# Minibinder design against a Demosthenesvirus nucleoside deoxyribosyltransferase

The target is a nucleoside deoxyribosyltransferase from Demosthenesvirus. Its site spans a histidine-rich helix, neighbouring strand residues and two loops that each carry a tryptophan.

Target sequence: MNIYLAGPMSGIENYNIPEFDRYSKALRDRGYEVHSPADLTRKIHEENPEHIGRLEWHEYLRNDLRNGLLLCERIALMPGWTKSRGARLELHVAHHLKFKVYRIHEDTKLERAYTWGSQVPE

Starting minibinder, 77 residues: SKKYPLVDRALKSGKKVKLTDKEGEEFVLQVLSALFNGYITKKEAIRALKKAIFTEKSKDNKATYKWALKMIDDILQ

Predicted structure:
């Protein structure tokens, strides 16, 4: 169904957009409706070319949340997500919203990471 | 469990656990998964992360372990 792609962008060559696009294509080929920060960023820049280089991190984050994460029920954690302040924040939000949490591997395999309400004796 | 070997390593070690730099991201995901799938308790997850923080040399991995502690504390209060 729908899935949000979370991973590192800032501090990486080309904002890691080629990797977001590679994972997005793989998931779309499997029938997922993918919401990717790479697509959202391109859309902002296409619609507002005067904003290229003017928007701050929190403005990109607001757009990613409003038009990406909050439209989804699943989150896919890309390699390197642990080093991304944005991806960690998005996972924290996703957790409170009871998202299905996945890890996407470098070979594009999607793996379920955890579920809510597990049954294990304490 | 055999699903969470890095968590098992951390919980069976004494005061600290040795993790390679590449194991750091996998370790955090295993801790969260084990906790939220119910294989370990909140106390065990915290203990595992604190052991890893104690010995971690990678600035990024240490920050991630600290973030995970905060996330666990915020979620399970």
């Amino acid at each position: 169904m729908n899935i949000y792609l979370a991973g590192p962008m800032s501090g990486i060559e080309n904002y890691n957009i080629p990797e977001f696009d590679r994972y997005s294509k793989a998931l779309r080929d499997r029938g997922y409706e993918v919401h990717s920060p790479a697509d959202l960023t391109r859309k902002i820049h296409e619609e507002n070319p005067e904003h290229i280089g003017r928007l701050e991190w929190h403005e990109y984050l607001r757009n990613d949340l409003r038009n990406g994460l909050l439209l989804c029920e699943r989150i896919a954690l890309m390699p390197g997500w642990t080093k991304s302040r944005g991806a960690r924040l998005e996972l924290h939000v996703a957790h409170h919203l009871k998202f299905k949490v996945y890890r996407i591997h470098e070979d594009t395999k999607l793996e379920r990471a955890y579920t809510w309400g597990s049954q294990v004796p304490e | 469990s055999k699903k969470y070997p890095l968590v098992d390593r951390a919980l069976k070690s004494g005061k600290k656990v040795k993790l390679t730099d590449k194991e750091g991201e996998e370790f955090v995901l295993q801790v969260l998964s084990a906790l939220f799938n119910g294989y370990i308790t909140k106390k065990e997850a915290i203990r595992a992360l604190k052991k890893a923080i104690f010995t971690e040399k990678s600035k990024d991995n240490k920050a991630t372990y600290k973030w995970a502690l905060k996330m666990i504390d915020d979620i399970l209060q």

Helix 2 of the binder meets the target's G80 to T82 loop, R103 and the loop around Y114. Helix 4 lies against the target's W81 and T82 and the helix bearing R88, H92 and H95. All structures and outcomes here are computed predictions, and no binding has been measured.

1. E26K reverses the charge of a helix 2 glutamate that forms a salt bridge with target R103. Built from the starting design, the variant is predicted to be a far weaker binder and is dropped. It has no reliable placement on the target, plausibly because an attraction to R103 becomes a repulsion.

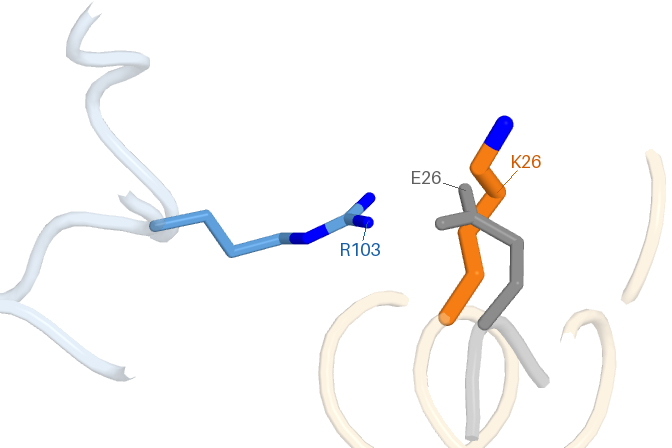
E26K beside target R103, with the old side chain in gray, the new one in orange and the target in blue. Each close-up shows one of several predicted models, with close polar atoms joined by dashes; a bond that most other predictions lack is treated as absent in the text.

2. N37Y replaces a helix 2 asparagine that rests on target Y114 and hydrogen-bonds to T115. The prediction is that it binds worse, so the starting design stays. How the variant docks is uncertain, but a bulky tyrosine may be unable to reproduce the small amide's hydrogen bonds.

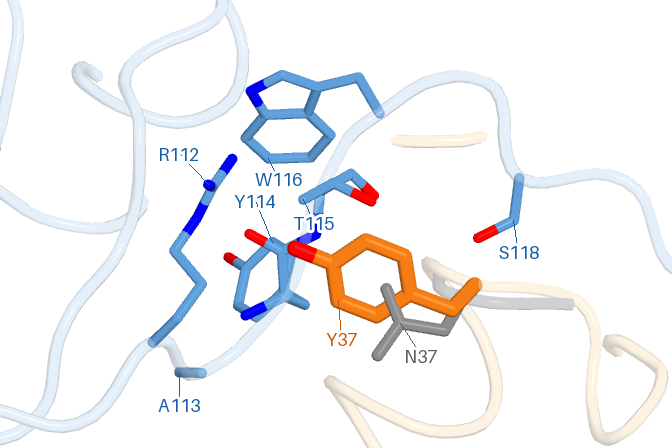
N37Y laid onto the earlier design's pose, near target Y114, T115 and W116.

3. I53G removes the side chain of a binder loop residue that has no lasting contact with the target. Predicted affinity rises sharply, and this becomes the best design so far. The glycine makes no lasting contact either, but the interface shifts. Binder V28 reaches target T82, binder W67 hydrogen-bonds to the target's R88 backbone, and binder D74 to target H92. Binder E25 loses its hydrogen bonds to target W81 and T82. A more flexible loop may let the helices settle differently.

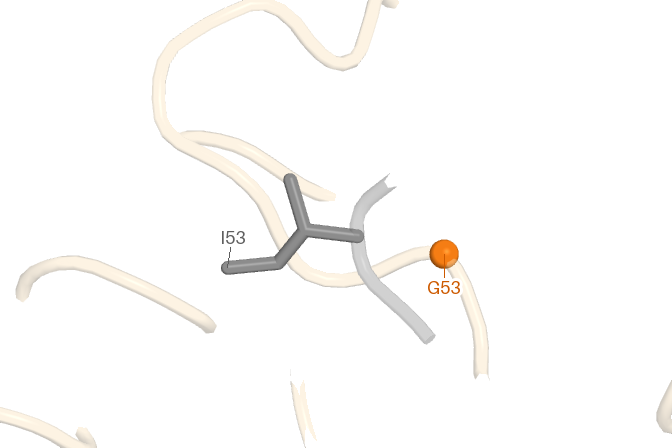
I53G with the old binder laid onto the new pose and no target residue close enough to draw.

4. A63G trims a helix 4 alanine that only grazes target R88. Versus the best design so far, now carrying I53G, it is expected to bind about equally well and is not kept. Glycine also grazes R88, and a few contacts shift elsewhere, so the methyl group seems to contribute little.

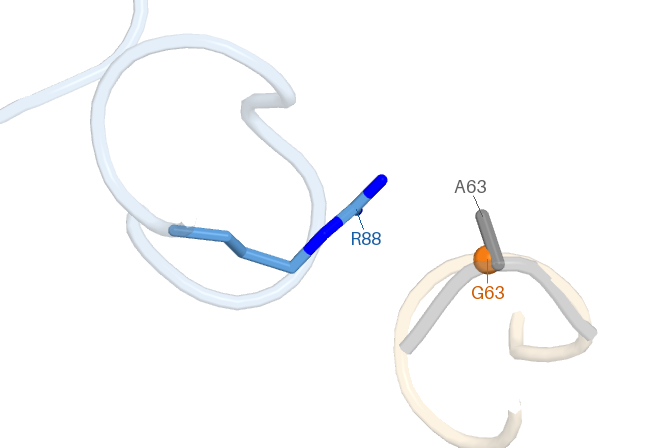
A63G beside target R88.

5. W67K replaces the helix 4 tryptophan that lies against target W81, R88 and L91 and hydrogen-bonds to the R88 backbone. Made from the best design so far, it is modelled as a much weaker binder and is discarded. No dependable binding arrangement emerges. Losing the broad ring is the likely cause, perhaps compounded by a positive charge near R88.

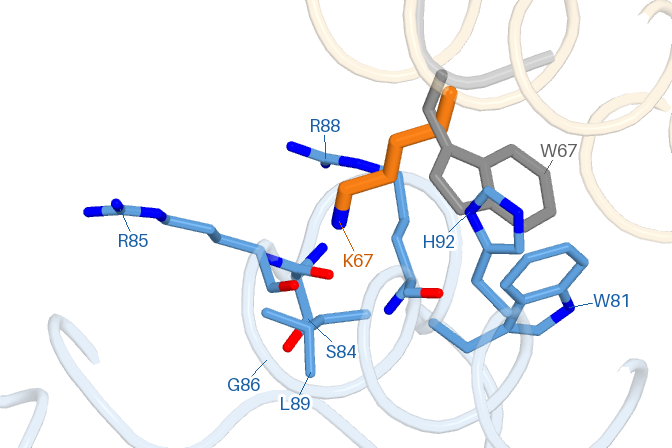
W67K laid onto the earlier design's pose, near target W81, R88, L89 and H92.

6. W67D puts a short acid in place of that same ring against target W81, R88 and L91. The upshot is far worse predicted binding, so tryptophan stays. Aspartate touches R88 and forms a salt bridge with it, while binder D60 and N61 gain hydrogen bonds to target K83. These apparently cannot replace the ring's packing against W81 and L91.

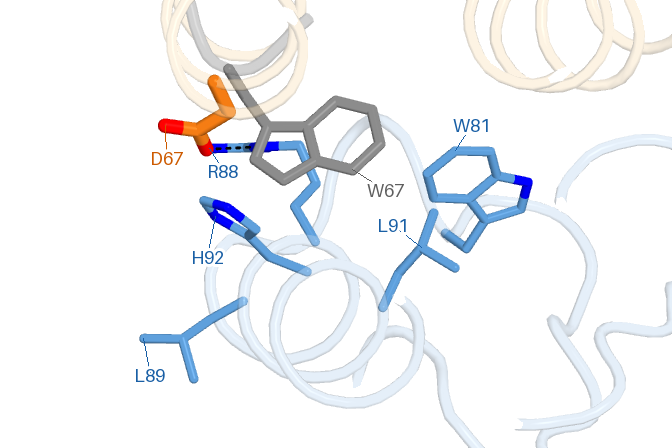
W67D among target W81, R88, L89, L91 and H92.

7. D74P changes a helix 4 aspartate that hydrogen-bonds to target H92 and H96 and leans on H96. Computed affinity is essentially flat, and the mutation is not carried forward. Proline has no persistent target contact, and binder V28 loses touch with target T82. The aspartate's bonds appear dispensable in this design, and proline may be tolerated because it sits near the chain's end.

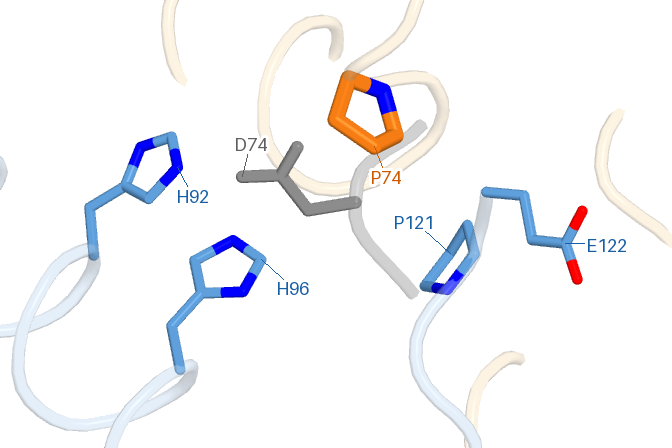
D74P with target H92, H96, P121 and E122.

8. K70R swaps a helix 4 lysine that just brushes target H92 for another positive residue. Compared with the best design so far, it is predicted to be about as good a binder, and lysine stays. Arginine finds no stable partner on the target, which suggests a peripheral position.

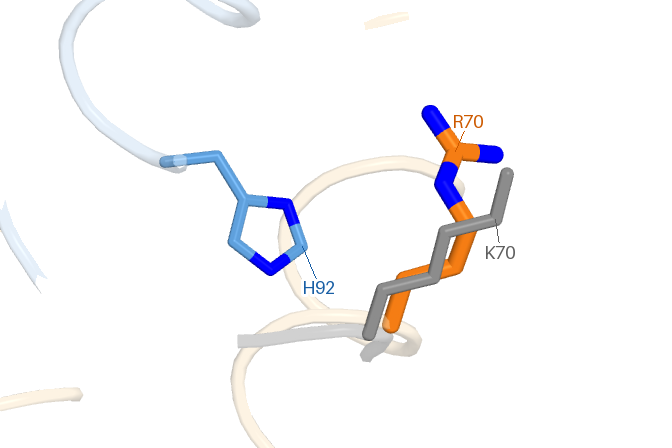
K70R beside target H92.

9. F36K replaces a helix 2 phenylalanine that, in the best design so far, rests against target W116. The resulting variant is the stronger binder in the prediction, making I53G+F36K the best design so far. Lysine also rests against W116. Its hydrocarbon stem and positive tip can both suit an aromatic ring, but the unchanged contacts do not explain the gain.

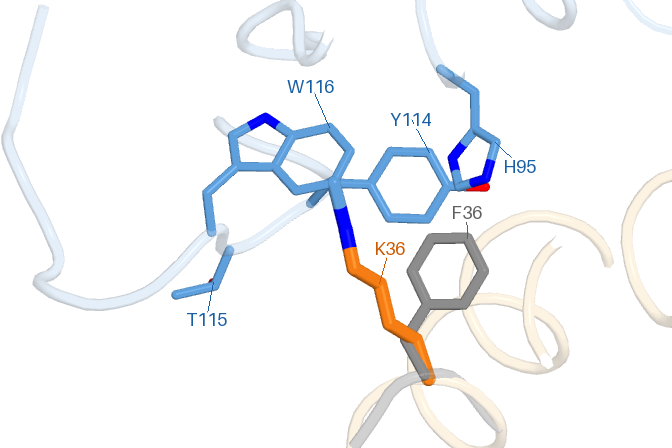
F36K with target H95, Y114, T115 and W116.

10. E25D shortens a helix 2 glutamate that lies along target P79, G80, W81 and T82 and hydrogen-bonds to the G80 backbone. As modelled, it binds about the same and is not adopted. Aspartate gives up P79 but keeps the other contacts and adds hydrogen bonds to T82, while binder V28 reaches target W81. Either acid seems to fit this loop.

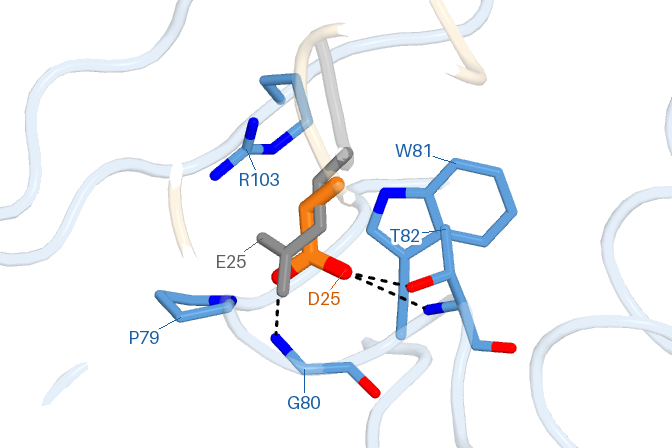
E25D with target P79 to T82 and R103.

11. W67Q substitutes a neutral amide for the tryptophan that contacts target W81, R88 and L91. Predicted affinity falls steeply, and the variant is set aside. Glutamine touches target R88 and H92 and hydrogen-bonds to H92, and binder V28, K70 and M71 pick up contacts. Since positive, negative and neutral replacements all fare badly, the large aromatic surface is probably what matters.

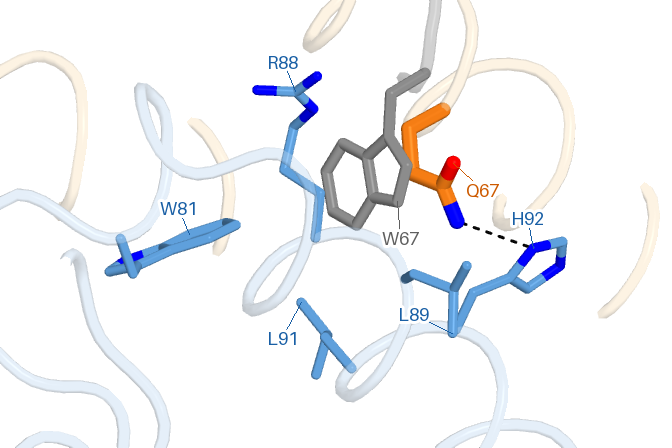
W67Q among target W81, R88, L89, L91 and H92.

12. E25Y places an aromatic ring where glutamate meets the target's P79 to T82 loop. Against the best design so far, it is expected to be a far weaker binder and is not kept. Its position on the target is unresolved. Tyrosine may be too bulky here, and it lacks a carboxylate to engage the loop's backbone.

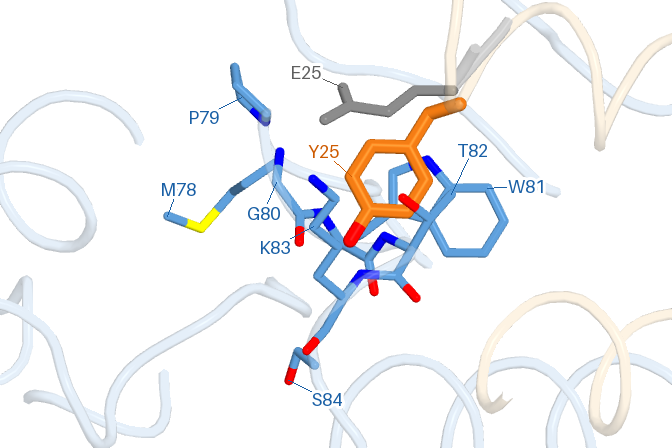
E25Y laid onto the earlier design's pose, beside target M78 to S84.

13. E25R turns the same glutamate, with its hydrogen bond to the target's G80 backbone, into a long positive residue. Also built from the best design so far, it is predicted to bind much more weakly and is dropped. There is no trustworthy complex to inspect. Arginine donates hydrogen bonds where both acids accept them, so the loop probably favors a compact acceptor.

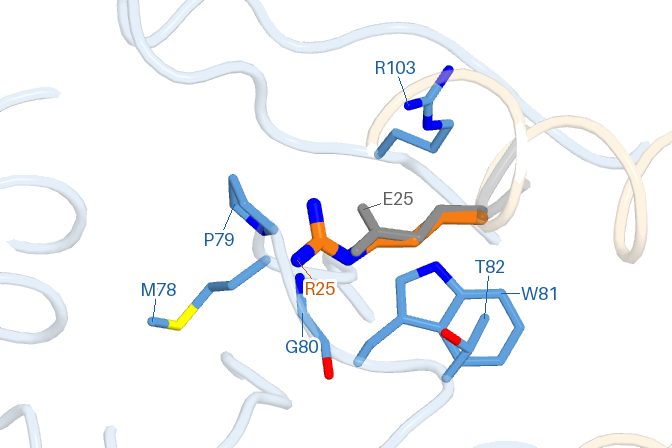
E25R laid onto the earlier design's pose, beside target M78 to T82 and R103.

14. K22D reverses the charge of a helix 2 lysine in marginal contact with target R103 and H105. In short, predicted binding is about the same, and lysine stays. Aspartate forms a salt bridge with R103 and hydrogen-bonds to it through the binder's backbone. At the interface rim, the cost of shedding water may cancel these gains.

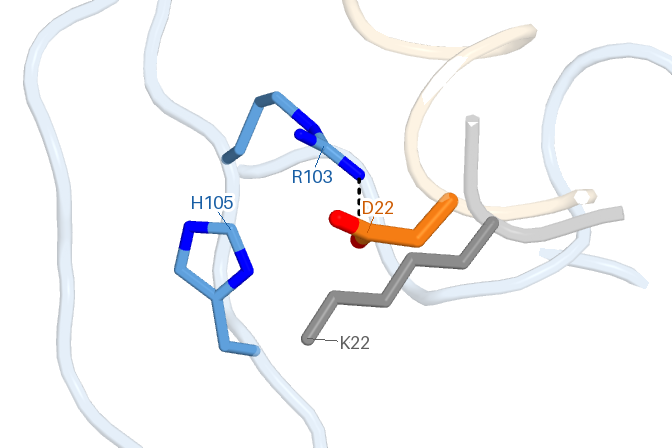
K22D with target R103 and H105.

15. M71S shrinks a helix 4 methionine that sits against target H92 and H95. Computed affinity is sharply down, so methionine is retained. Serine makes no sustained target contact, and binder D74 loses its hydrogen bond to target H92 and its packing against H96, although binder W67 now touches target W116. Methionine likely both covers the histidines and steadies this end of the helix.

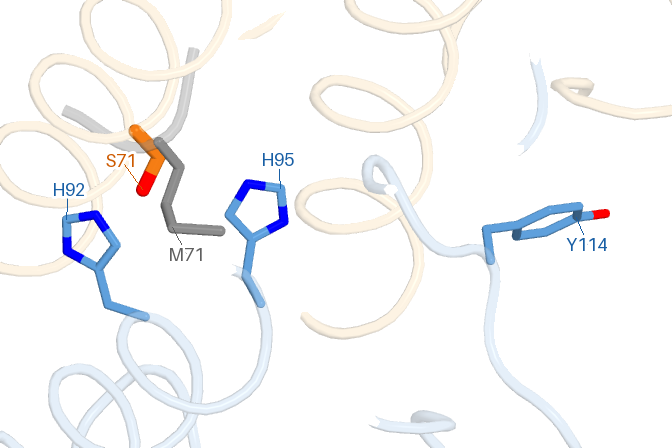
M71S with target H92, H95 and Y114.

16. K70M removes the charge from the helix 4 lysine that skims target H92. Relative to the best design so far, it is modelled as a comparable binder and is not adopted. Methionine also only skims H92. Together with K70R, this suggests that the position adds little to the interface.

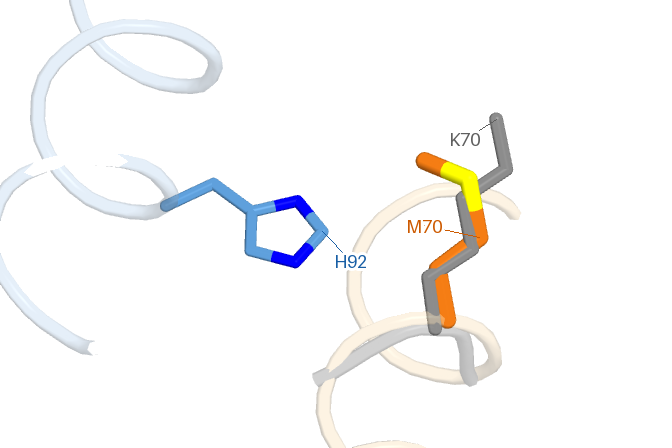
K70M beside target H92.

17. D21E lengthens a helix 2 aspartate that forms a salt bridge with target K83. The variant is predicted to be neither clearly stronger nor weaker than the best design so far, which stands. Glutamate holds no regular contact with the target, so that salt bridge seems to be worth little.

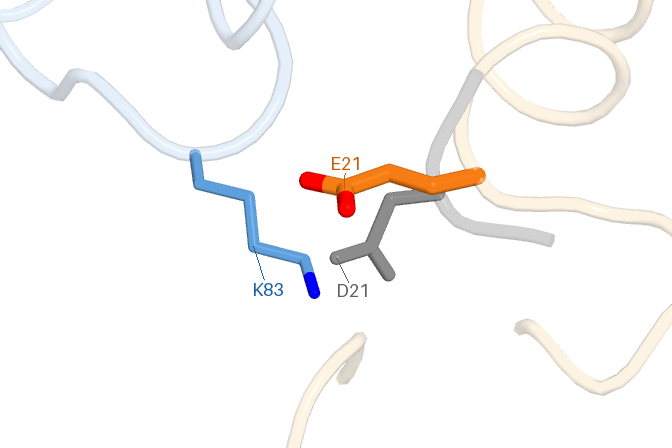
D21E beside target K83.

18. D74P returns, now in the design carrying F36K, again replacing the aspartate bonded to target H92 and H96. This time the prediction is worse binding, and aspartate stays. Proline again makes no lasting contact. Lost hydrogen bonds or helix strain could account for the cost, but the contacts do not show why the same mutation is neutral in variant 7.

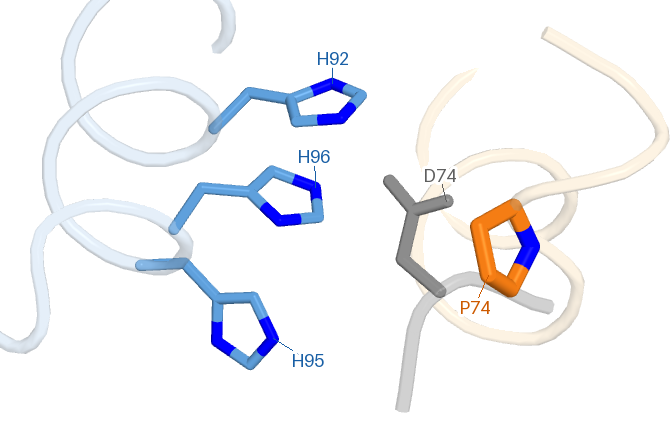
D74P with target H92, H95 and H96.

The best design overall is I53G+F36K. It is predicted to bind far better than the starting design, and its interface is modelled with confidence.

Final sequence: SKKYPLVDRALKSGKKVKLTDKEGEEFVLQVLSALKNGYITKKEAIRALKKAGFTEKSKDNKATYKWALKMIDDILQ

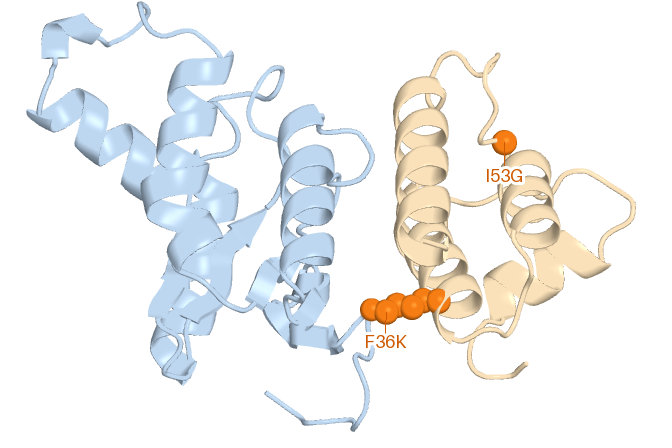
The final complex, with the target in pale blue, the binder in pale orange and the changes I53G+F36K as orange spheres.

The predictions favor a binder that combines packing from helix 4 with acids on helix 2. Helix 4 does best with tryptophan at 67, against target W81, R88 and L91, and a long nonpolar side chain such as methionine at 71, against target H92 and H95. Aspartate at 74 is safer than proline beside the target's histidines. On helix 2, the predictions favor glutamate or aspartate at 25 for the target's G80 to T82 loop, and glutamate at 26 for target R103. They also prefer lysine to phenylalanine at binder position 36, beside target W116, and glycine to isoleucine at 53, outside the interface.

The changes to avoid, on these predictions, are positive charge at binder positions 25 or 26, tyrosine at 25 or 37, and polar replacements at 67 or 71. A new salt bridge or hydrogen bond does not make up for the ring at 67, and the mutations tried at rim positions 21, 22, 63 and 70 leave predicted binding about where it is.